Side-chain substitutions in a minibinder against a Tepidiphilus chemotaxis protein

The target is a chemotaxis signal transduction protein from Tepidiphilus, possibly a single domain of it. The site spans strands, neighbouring loops and a helical edge, and is approached by a 69-residue, four-helix minibinder.

Target sequence: MARRTSLREFQERLAERLAQASAARTEHWLVLPAAGHRLLLPLTDASAIANEFTLAPVPRAPACYRGLANVRGNLIGVVDLCWLENHTPTQRSKRAQLLVLATRLIENTALLLPEAVGLRPLESFTPMEHPLSRPWHVRAYRAPDDDRPCILIDASRLITDPLFYGIDSGSSLLGSS

Starting binder sequence: MITDEDLEEGVLMYEKRFGKEAAERALETALRKFSRKEMNDFVDEIQSKFPDANPSSILYHLIEMRAGQ

Co-folded model of the target and the binder:
């Protein structure tokens, strides 16, 4: 007989693998070009990608908040991911895209990206050593065809971080604008 | 022209995300920073670019991104 409670352990591992197989719809990571490097986001954290959009500025918005866009009839707030990464504003070009975040994470919100989103199987990435500089950075990976680091991000940490709303941890609401 | 109902609806959208106390503080801050005329001007500007945009959704975004300022 195998060791100790092996039947129970087998059933528990089987349940875990079935849950992973059911979540196989999340076996891909989006590759987000940002601020001279790349970020990785689970496919299930996004609901849409917009290739054409108009940004309407919001008065007195923080630098990370690029304005409002209409995506499929919904008014969407647009946050500059490059700015959040290293205070480098995204330069608008024809190649820019909006990545609309999944509604289970946050309503009516998109990330502004300087270039097209990629999509790759998560198993094609291998862990690598690289500094993590933001609270929403999870781990660095290497893609099979590119030596540049890819940093997996946690969307929940991103959308709850004060910087996402232009709030410096030391600032008061009345003192900063 | 925005109405009190438009603003109330926008605040309710904020409350669903951040809770009642945060929504009351965010509304108070927004009303301190923006006059009614400024809110109307903003809604008009957004609707000039997005004619079908709902005033309550526009005011929600103003409250959400302005409360931290």
């Amino acid at each position: 007989m195998a060791r100790r409670t092996s039947l129970r352990e087998f059933q528990e591992r089987l349940a875990e693998r079935l849950a992973q197989a059911s979540a196989a719809r999340t076996e891909h990571w989006l590759v987000l070009p940002a601020a001279g490097h790349r970020l990785l986001l689970p496919l299930t954290d996004a609901s849409a990608i917009a290739n054409e959009f108009t940004l309407a500025p919001v008065p007195r918005a923080p630098a990370c908040y690029r304005g409002l866009a209409n995506v499929r009839g919904n008014l969407i707030g647009v946050v500059d991911l490059c700015w959040l990464e290293n205070h480098t504003p995204t330069q608008r070009s024809k190649r820019a895209q909006l990545l609309v975040l999944a509604t289970r994470l946050i309503e009516n919100t998109a990330l502004l990206l300087p270039e097209a989103v990629g999509l790759r199987p998560l198993e094609s990435f291998t862990p690598m050593e690289h500094p993590l500089s933001r609270p929403w950075h999870v781990r660095a990976y290497r893609a099979p065809d590119d030596d540049r680091p890819c940093i997996l991000i946690d969307a929940s940490r991103l959308i709850t971080d004060p910087l996402f709303y232009g709030i410096d941890s030391g600032s008061s609401l009345l003192g900063s604008s | 022209m925005i109405t009190d109902e438009d603003l109330e609806e926008g605040v309710l959208m904020y409350e669903k995300r951040f809770g009642k106390e945060a929504a009351e503080r965010a509304l108070e801050t927004a009303l301190r920073k923006f006059s009614r005329k400024e809110m109307n001007d903003f809604v008009d500007e957004i609707q000039s670019k997005f004619p079908d945009a709902n005033p309550s959704s526009i005011l929600y975004h103003l409250i959400e991104m302005r409360a931290g300022q």

All structures and changes in binding come from a prediction model and its scoring of the interface, not from experiment. Each candidate is compared with the parent, the best design up to that point. Substitutions are always in the binder, and target residues are labelled as such.

The first candidate, with Glu38Lys, Phe50Lys, His61Gln and Met65His, is far inferior by the score and has no reliable binding pose. In the parent, Glu38 forms a salt bridge with target Arg60, and Phe50 covers a patch formed by target Thr54, Ala56, Leu68, Ala69, Asn70 and Leu75. His61 and Met65 both meet target Tyr65. The lysines would put like charges together and bring a charge onto a largely nonpolar surface, either of which could explain the loss.

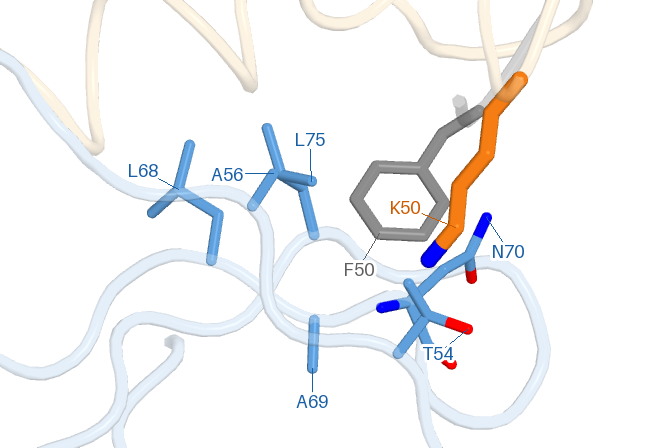
Phe50Lys, laid onto the parent's pose, with the old side chain gray, the new one orange and target residues, including Ala56, Leu68 and Leu75, blue. The close-ups each come from a single predicted structure, whose polar contacts are dashed; only those that persist from model to model count as bonds in the text.

Glu38Gly, Ile58Glu and Gln69Ala together give a large predicted loss, again without a dependable pose. Glycine cannot pair with target Arg60 and tends to destabilize helices, while glutamate puts a charge where Ile58 lay against target Leu75. Gln69 only grazed the target, so it seems the least likely cause.

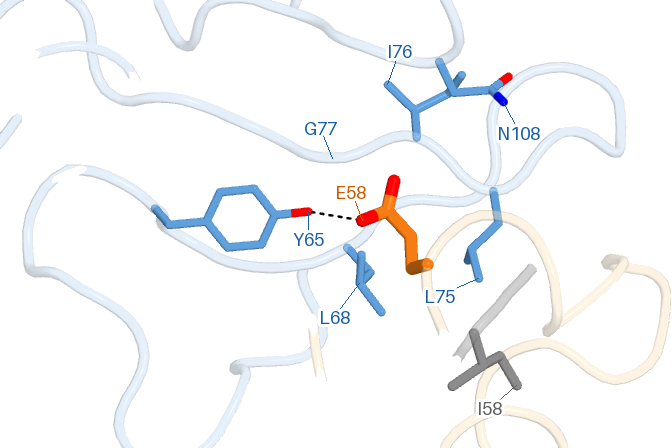
Ile58Glu beside target Tyr65, Leu68, Leu75 and Ile76.

The pair Phe50Trp and Arg66Gln is predicted to be helpful and is carried forward. Tryptophan covers the same patch as phenylalanine, with a larger ring system. Arg66 lay against target Arg60 and hydrogen-bonded to its backbone, whereas Gln66 makes only glancing contact. Removing a positive charge beside that arginine may outweigh the lost bond, but the two substitutions are not tested separately.

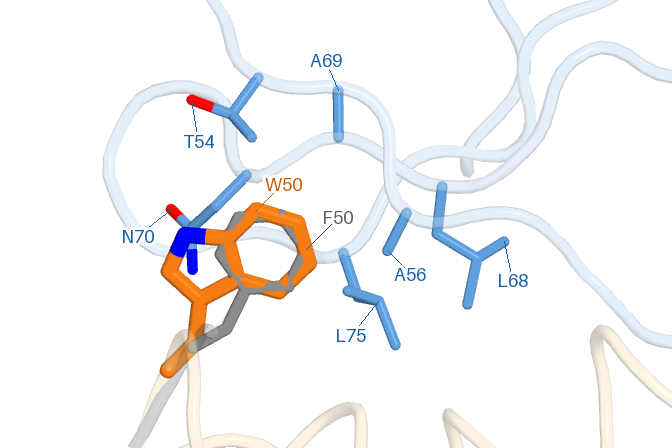
Phe50Trp with target Thr54, Ala56, Leu68, Ala69, Asn70 and Leu75.

Combining Lys33Thr, Tyr60His and Gln66Trp is expected to hurt considerably. Thr33 keeps the hydrogen bond from its backbone to target Arg60, and Trp66 adds packing against that arginine. His60 loses only the marginal contact that the tyrosine made with target Glu107. These contacts do not account for so large a loss.

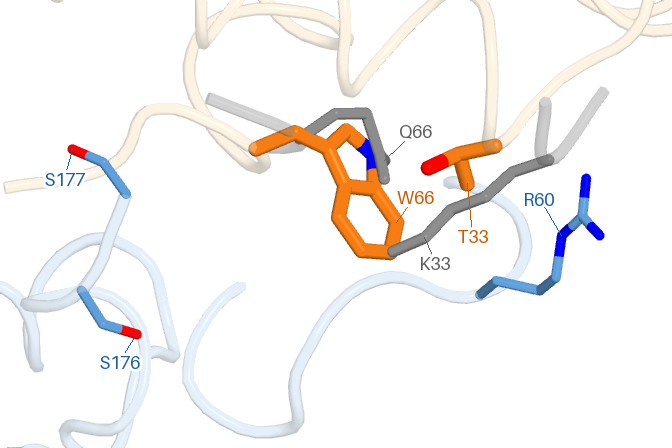
Gln66Trp and Lys33Thr with target Arg60, Ser176 and Ser177.

A candidate carrying Lys33Arg, Phe34Tyr and Ile46Thr is inferior by the score. Arg33 and Tyr34 add hydrogen bonds to the backbone of target Arg60 and Pro59, respectively. However, the smaller, polar Thr46 scarcely reaches target Leu68 and Leu75, against which isoleucine packed. Binder His61 also loses its bond to target Tyr65, and binder Met65 leaves target Pro62 and Tyr165. The new bonds apparently do not make up for these losses.

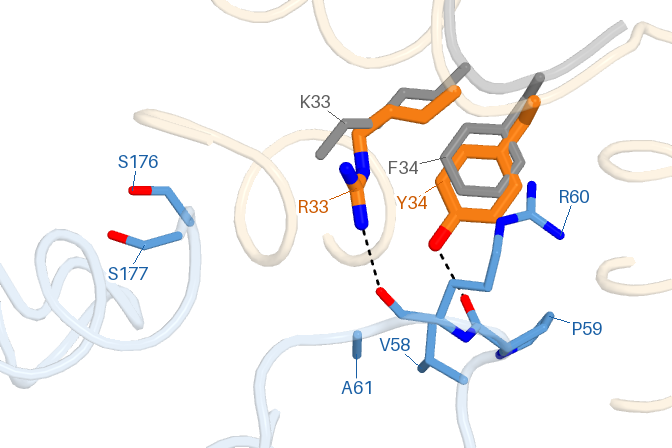
Phe34Tyr and Lys33Arg along target Val58, Pro59, Arg60 and Ala61.

With Phe34Leu, Glu38Asp and Ile58Asn, the predicted loss is large and the binder cannot be placed with confidence. In the parent, Phe34 rests on target Pro59 and Arg60. Leucine lacks its flat face, and aspartate keeps the charge of Glu38 but has a shorter reach toward the arginine. Asn58 also brings a polar group to the contact with target Leu75.

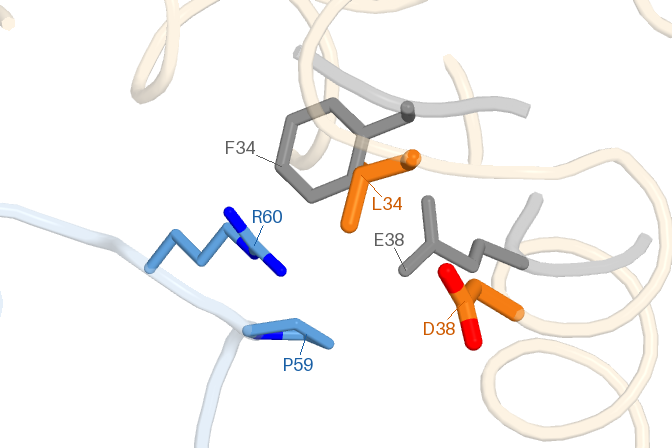
Phe34Leu and Glu38Asp beside target Pro59 and Arg60.

The set Lys33Trp, Phe34Val, Glu38Asp and Gln66Tyr is predicted to be harmful. Val34 loses target Pro59 and only brushes target Arg60, and Asp38 no longer forms the salt bridge, suggesting that length matters as well as charge. Trp33 retains the backbone hydrogen bond. Tyr66 packs against target Arg60 and bonds to the backbone of target Pro59, which may offset part of the loss.

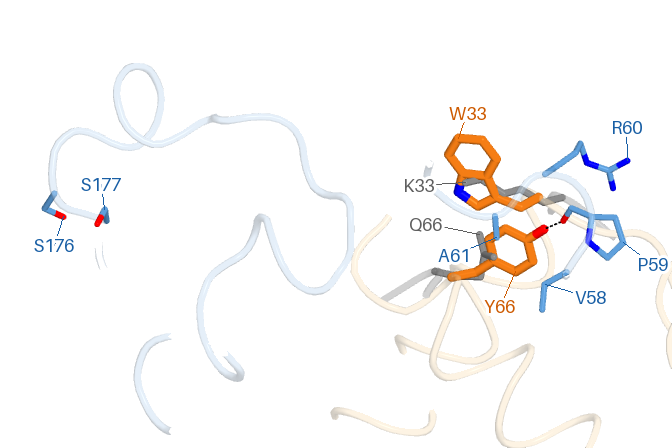
Gln66Tyr and Lys33Trp with target Val58, Pro59, Arg60 and Ala61.

Glu28Lys, Trp50Phe and His61Phe yield a predicted gain, and this candidate becomes the parent. Position 28 has no lasting target contact before or after, and the restored Phe50 covers the same patch as tryptophan. Phe61 gives up the histidine's hydrogen bonds to target Tyr65 and the backbone of target Leu75, and lies against target Leu68, Leu75, Ile76 and Gly77. Binder Met65 gains target Val58 and Ala61, although some packing elsewhere is lost. A nonpolar ring plausibly suits this hydrophobic strand surface, but its contribution is not isolated.

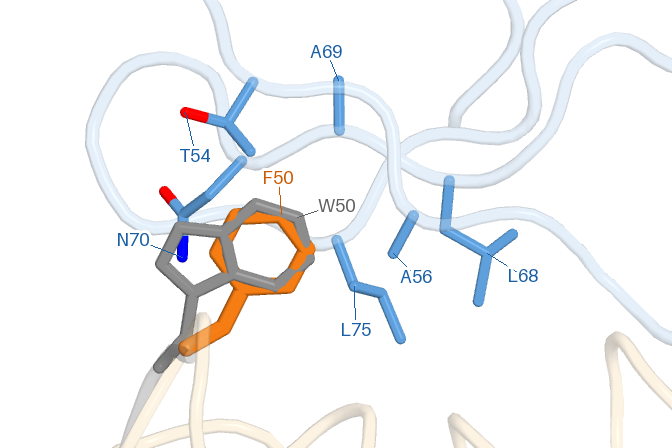
Trp50Phe with target Thr54, Ala56, Leu68, Ala69, Asn70 and Leu75.

Introducing Glu9Lys, Ala22Asn and Asp52Asn is predicted to be harmless but brings no gain, so the parent is retained. None of these positions holds a steady target contact in either form, consistent with the neutral result. Binder Ile58 regains its contact with target Leu75 without evident benefit.

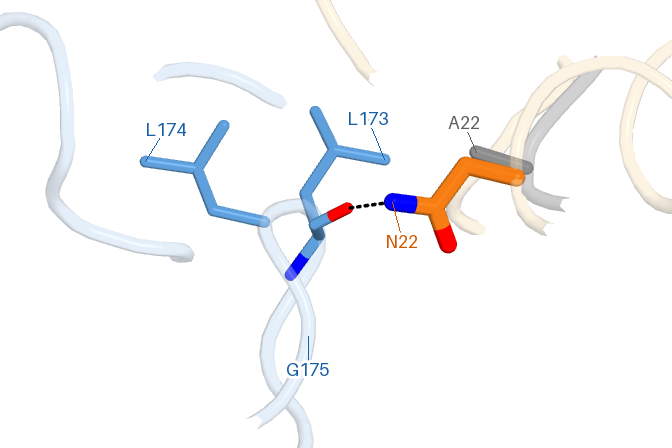
Ala22Asn with target Leu173, Leu174 and Gly175.

The candidate with Lys33Asn, Ile46Leu, Phe61Leu and Gly68Tyr is far inferior by the score, with no trustworthy pose. Leucine preserves hydrophobicity at positions 46 and 61 but changes the shapes presented to target Leu68 and, at 61, removes the ring. Gly68 sits at the fringe of target Tyr165, Gly166, Ile167 and Leu173, where a tyrosine might not fit. Lys33 bonded through its backbone, which asparagine could in principle also do.

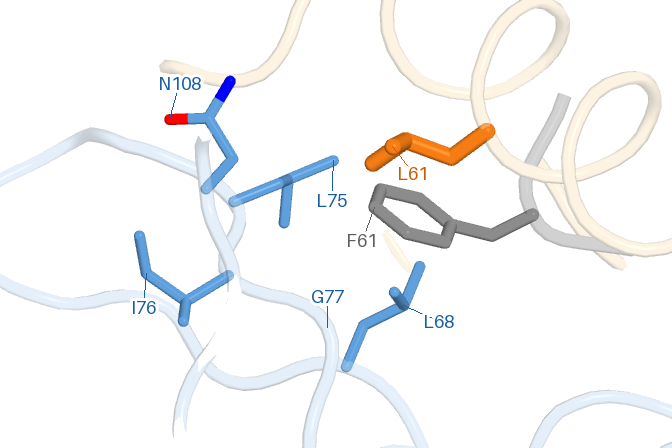
Phe61Leu with target Leu68, Leu75, Ile76, Gly77 and Asn108.

Phe61Leu, this time with Gly68Asn and Gln69His, is expected to hurt badly, and the pose is again unresolved. In the parent, Gln69 bonds to the backbone of target Arg60 and rests on target Pro62, contacts that histidine may not reproduce. This candidate and the previous one both replace Phe61 and Gly68, so loss of the ring cannot be distinguished from loss of the small, flexible glycine.

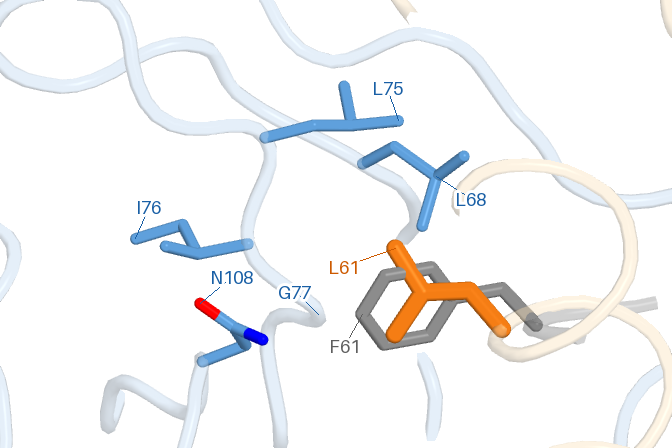
Phe61Leu beside target Leu68, Leu75, Ile76 and Gly77.

Phe18Lys, Phe34Leu, Phe50Met and Phe61His produce a large predicted loss and no credible pose. The replaced rings lay across the site: Phe18 on target Tyr165 and Leu174, Phe34 on the target's Pro59–Arg60 loop, and Phe50 and Phe61 on the strands around target Leu68 and Leu75. The result suggests that the interface depends on these nonpolar faces collectively, without ranking them.

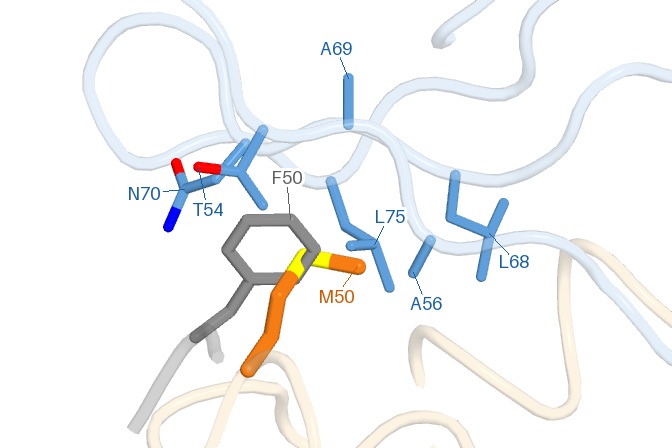
Phe50Met with target Thr54, Ala56, Leu68, Ala69, Asn70 and Leu75.

The double substitution Glu38Gln and Phe61His is inferior by the score. Glutamine matches glutamate in length but lacks its charge, and the salt bridge with target Arg60 dwindles to a faint contact. His61 still packs against target Leu68, Leu75 and Ile76, exchanges target Gly77 for Asn108, and bonds to the backbone of target Leu75. The result fits a preference for both Glu38 and Phe61, though either could be responsible.

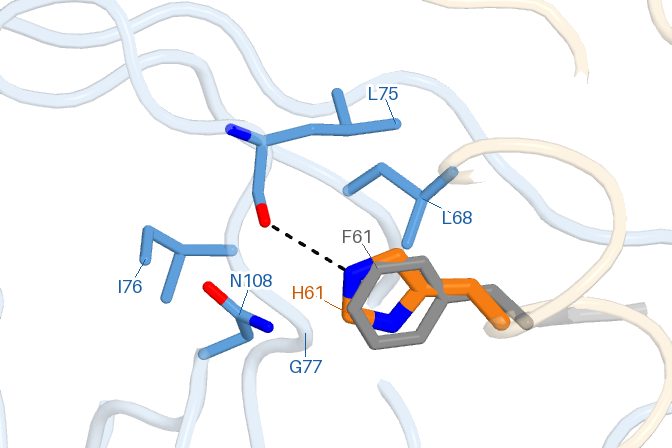
Phe61His with target Leu68, Leu75, Ile76, Gly77 and Asn108.

Together, Arg17Tyr, Arg25Gln, Glu38Lys and Phe50Gln are predicted to be very harmful, leaving the binder's placement uncertain. Arg17 packed against target Ile106, while Arg25 only skimmed target Leu173. As in the first candidate, the likelier causes are a positive charge facing target Arg60 and a polar side chain on the patch that Phe50 covered.

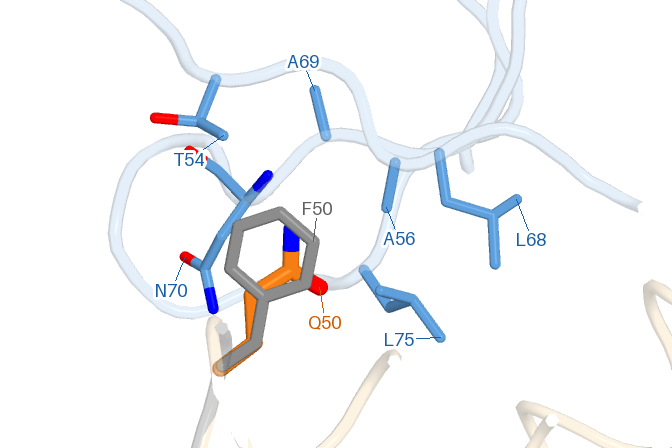
Phe50Gln, laid onto the parent's pose, with target Ala56, Leu68, Asn70 and Leu75.

The combination Glu9Lys, Ala22Asn, Ala30Val and Glu64Leu is superior by the score and is adopted as the parent. Glu64 made only marginal contact with target Tyr65 and Tyr165, whereas Leu64 packs against target Tyr165, as binder Arg17 now does too. Asn22 lightly touches target Leu173 and Leu174, and Lys9 and Val30 make no steady contact. Because Glu9Lys and Ala22Asn belonged to an earlier neutral set, the nonpolar contact of Leu64 is the most direct explanation, although Val30 could contribute through the binder's fold.

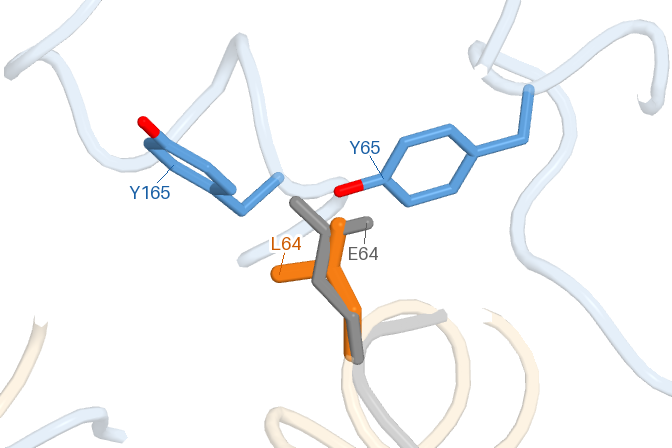
Glu64Leu with target Tyr65 and Tyr165.

Arg17Met with Leu62Tyr gives a large predicted loss. Arg17 packed against target Ile106 and Tyr165 and hydrogen-bonded to target Tyr165 and the backbone of target Ile159. Methionine keeps only the contact with target Ile106. Tyr62 loses the leucine's slight contact with target Val58 and Pro59, while binder Phe34 leaves target Pro59 and binder Gln66 leaves target Arg60. Both the missing arginine bonds and a disturbance from the bulkier tyrosine could contribute.

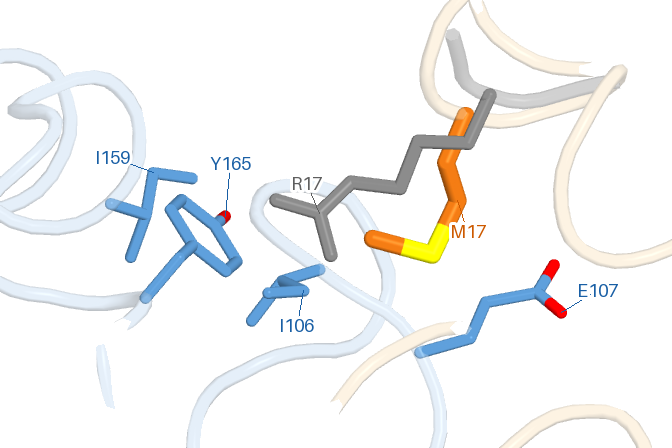
Arg17Met with target Ile106, Glu107, Ile159 and Tyr165.

The best design overall carries Glu9Lys, Ala22Asn, Glu28Lys, Ala30Val, His61Phe, Glu64Leu and Arg66Gln relative to the start. It is far superior to the start by the score, and its interface is predicted with confidence.

Final binder sequence: MITDEDLEKGVLMYEKRFGKENAERALKTVLRKFSRKEMNDFVDEIQSKFPDANPSSILYFLILMQAGQ

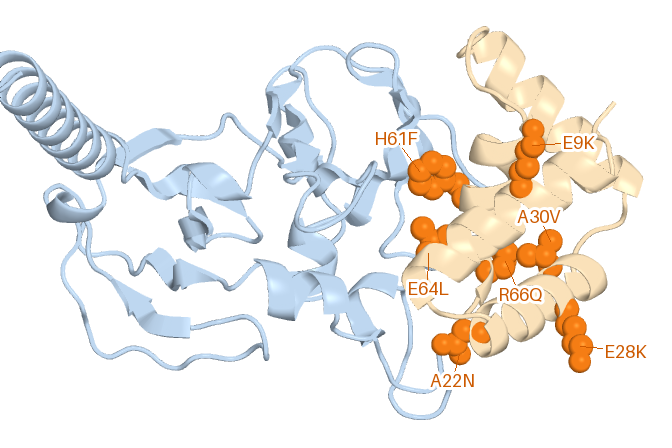
The final complex, with the target pale blue, the binder pale orange and side chains that differ from the start as orange spheres.

The predictions favor a binder that covers three parts of this target, although the role of each position is inferred from grouped substitutions. The surface around target Leu68 and Leu75 suits an aromatic ring at binder position 50 (phenylalanine or tryptophan) and phenylalanine at 61, supported by nonpolar Ile46 and Ile58. The target's Val58–Arg60 loop suits the rings of binder Phe34 and Phe42, with the full length and negative charge of Glu38 to pair with target Arg60. Neutral binder Gln66 lies alongside, bonding to the backbone of target Pro59 in the final model. Around target Tyr165, the predictions favor nonpolar packing from binder Phe18 and Leu64 and hydrogen bonds from Arg17.

They disfavor shortening, neutralizing or reversing the charge of Glu38, replacing the interface rings with aliphatic or polar side chains, introducing polar groups at binder positions 46 and 58, and, less certainly, enlarging Gly68. Added hydrogen bonds or bulk near target Arg60 bring no net predicted gain in the combinations tried.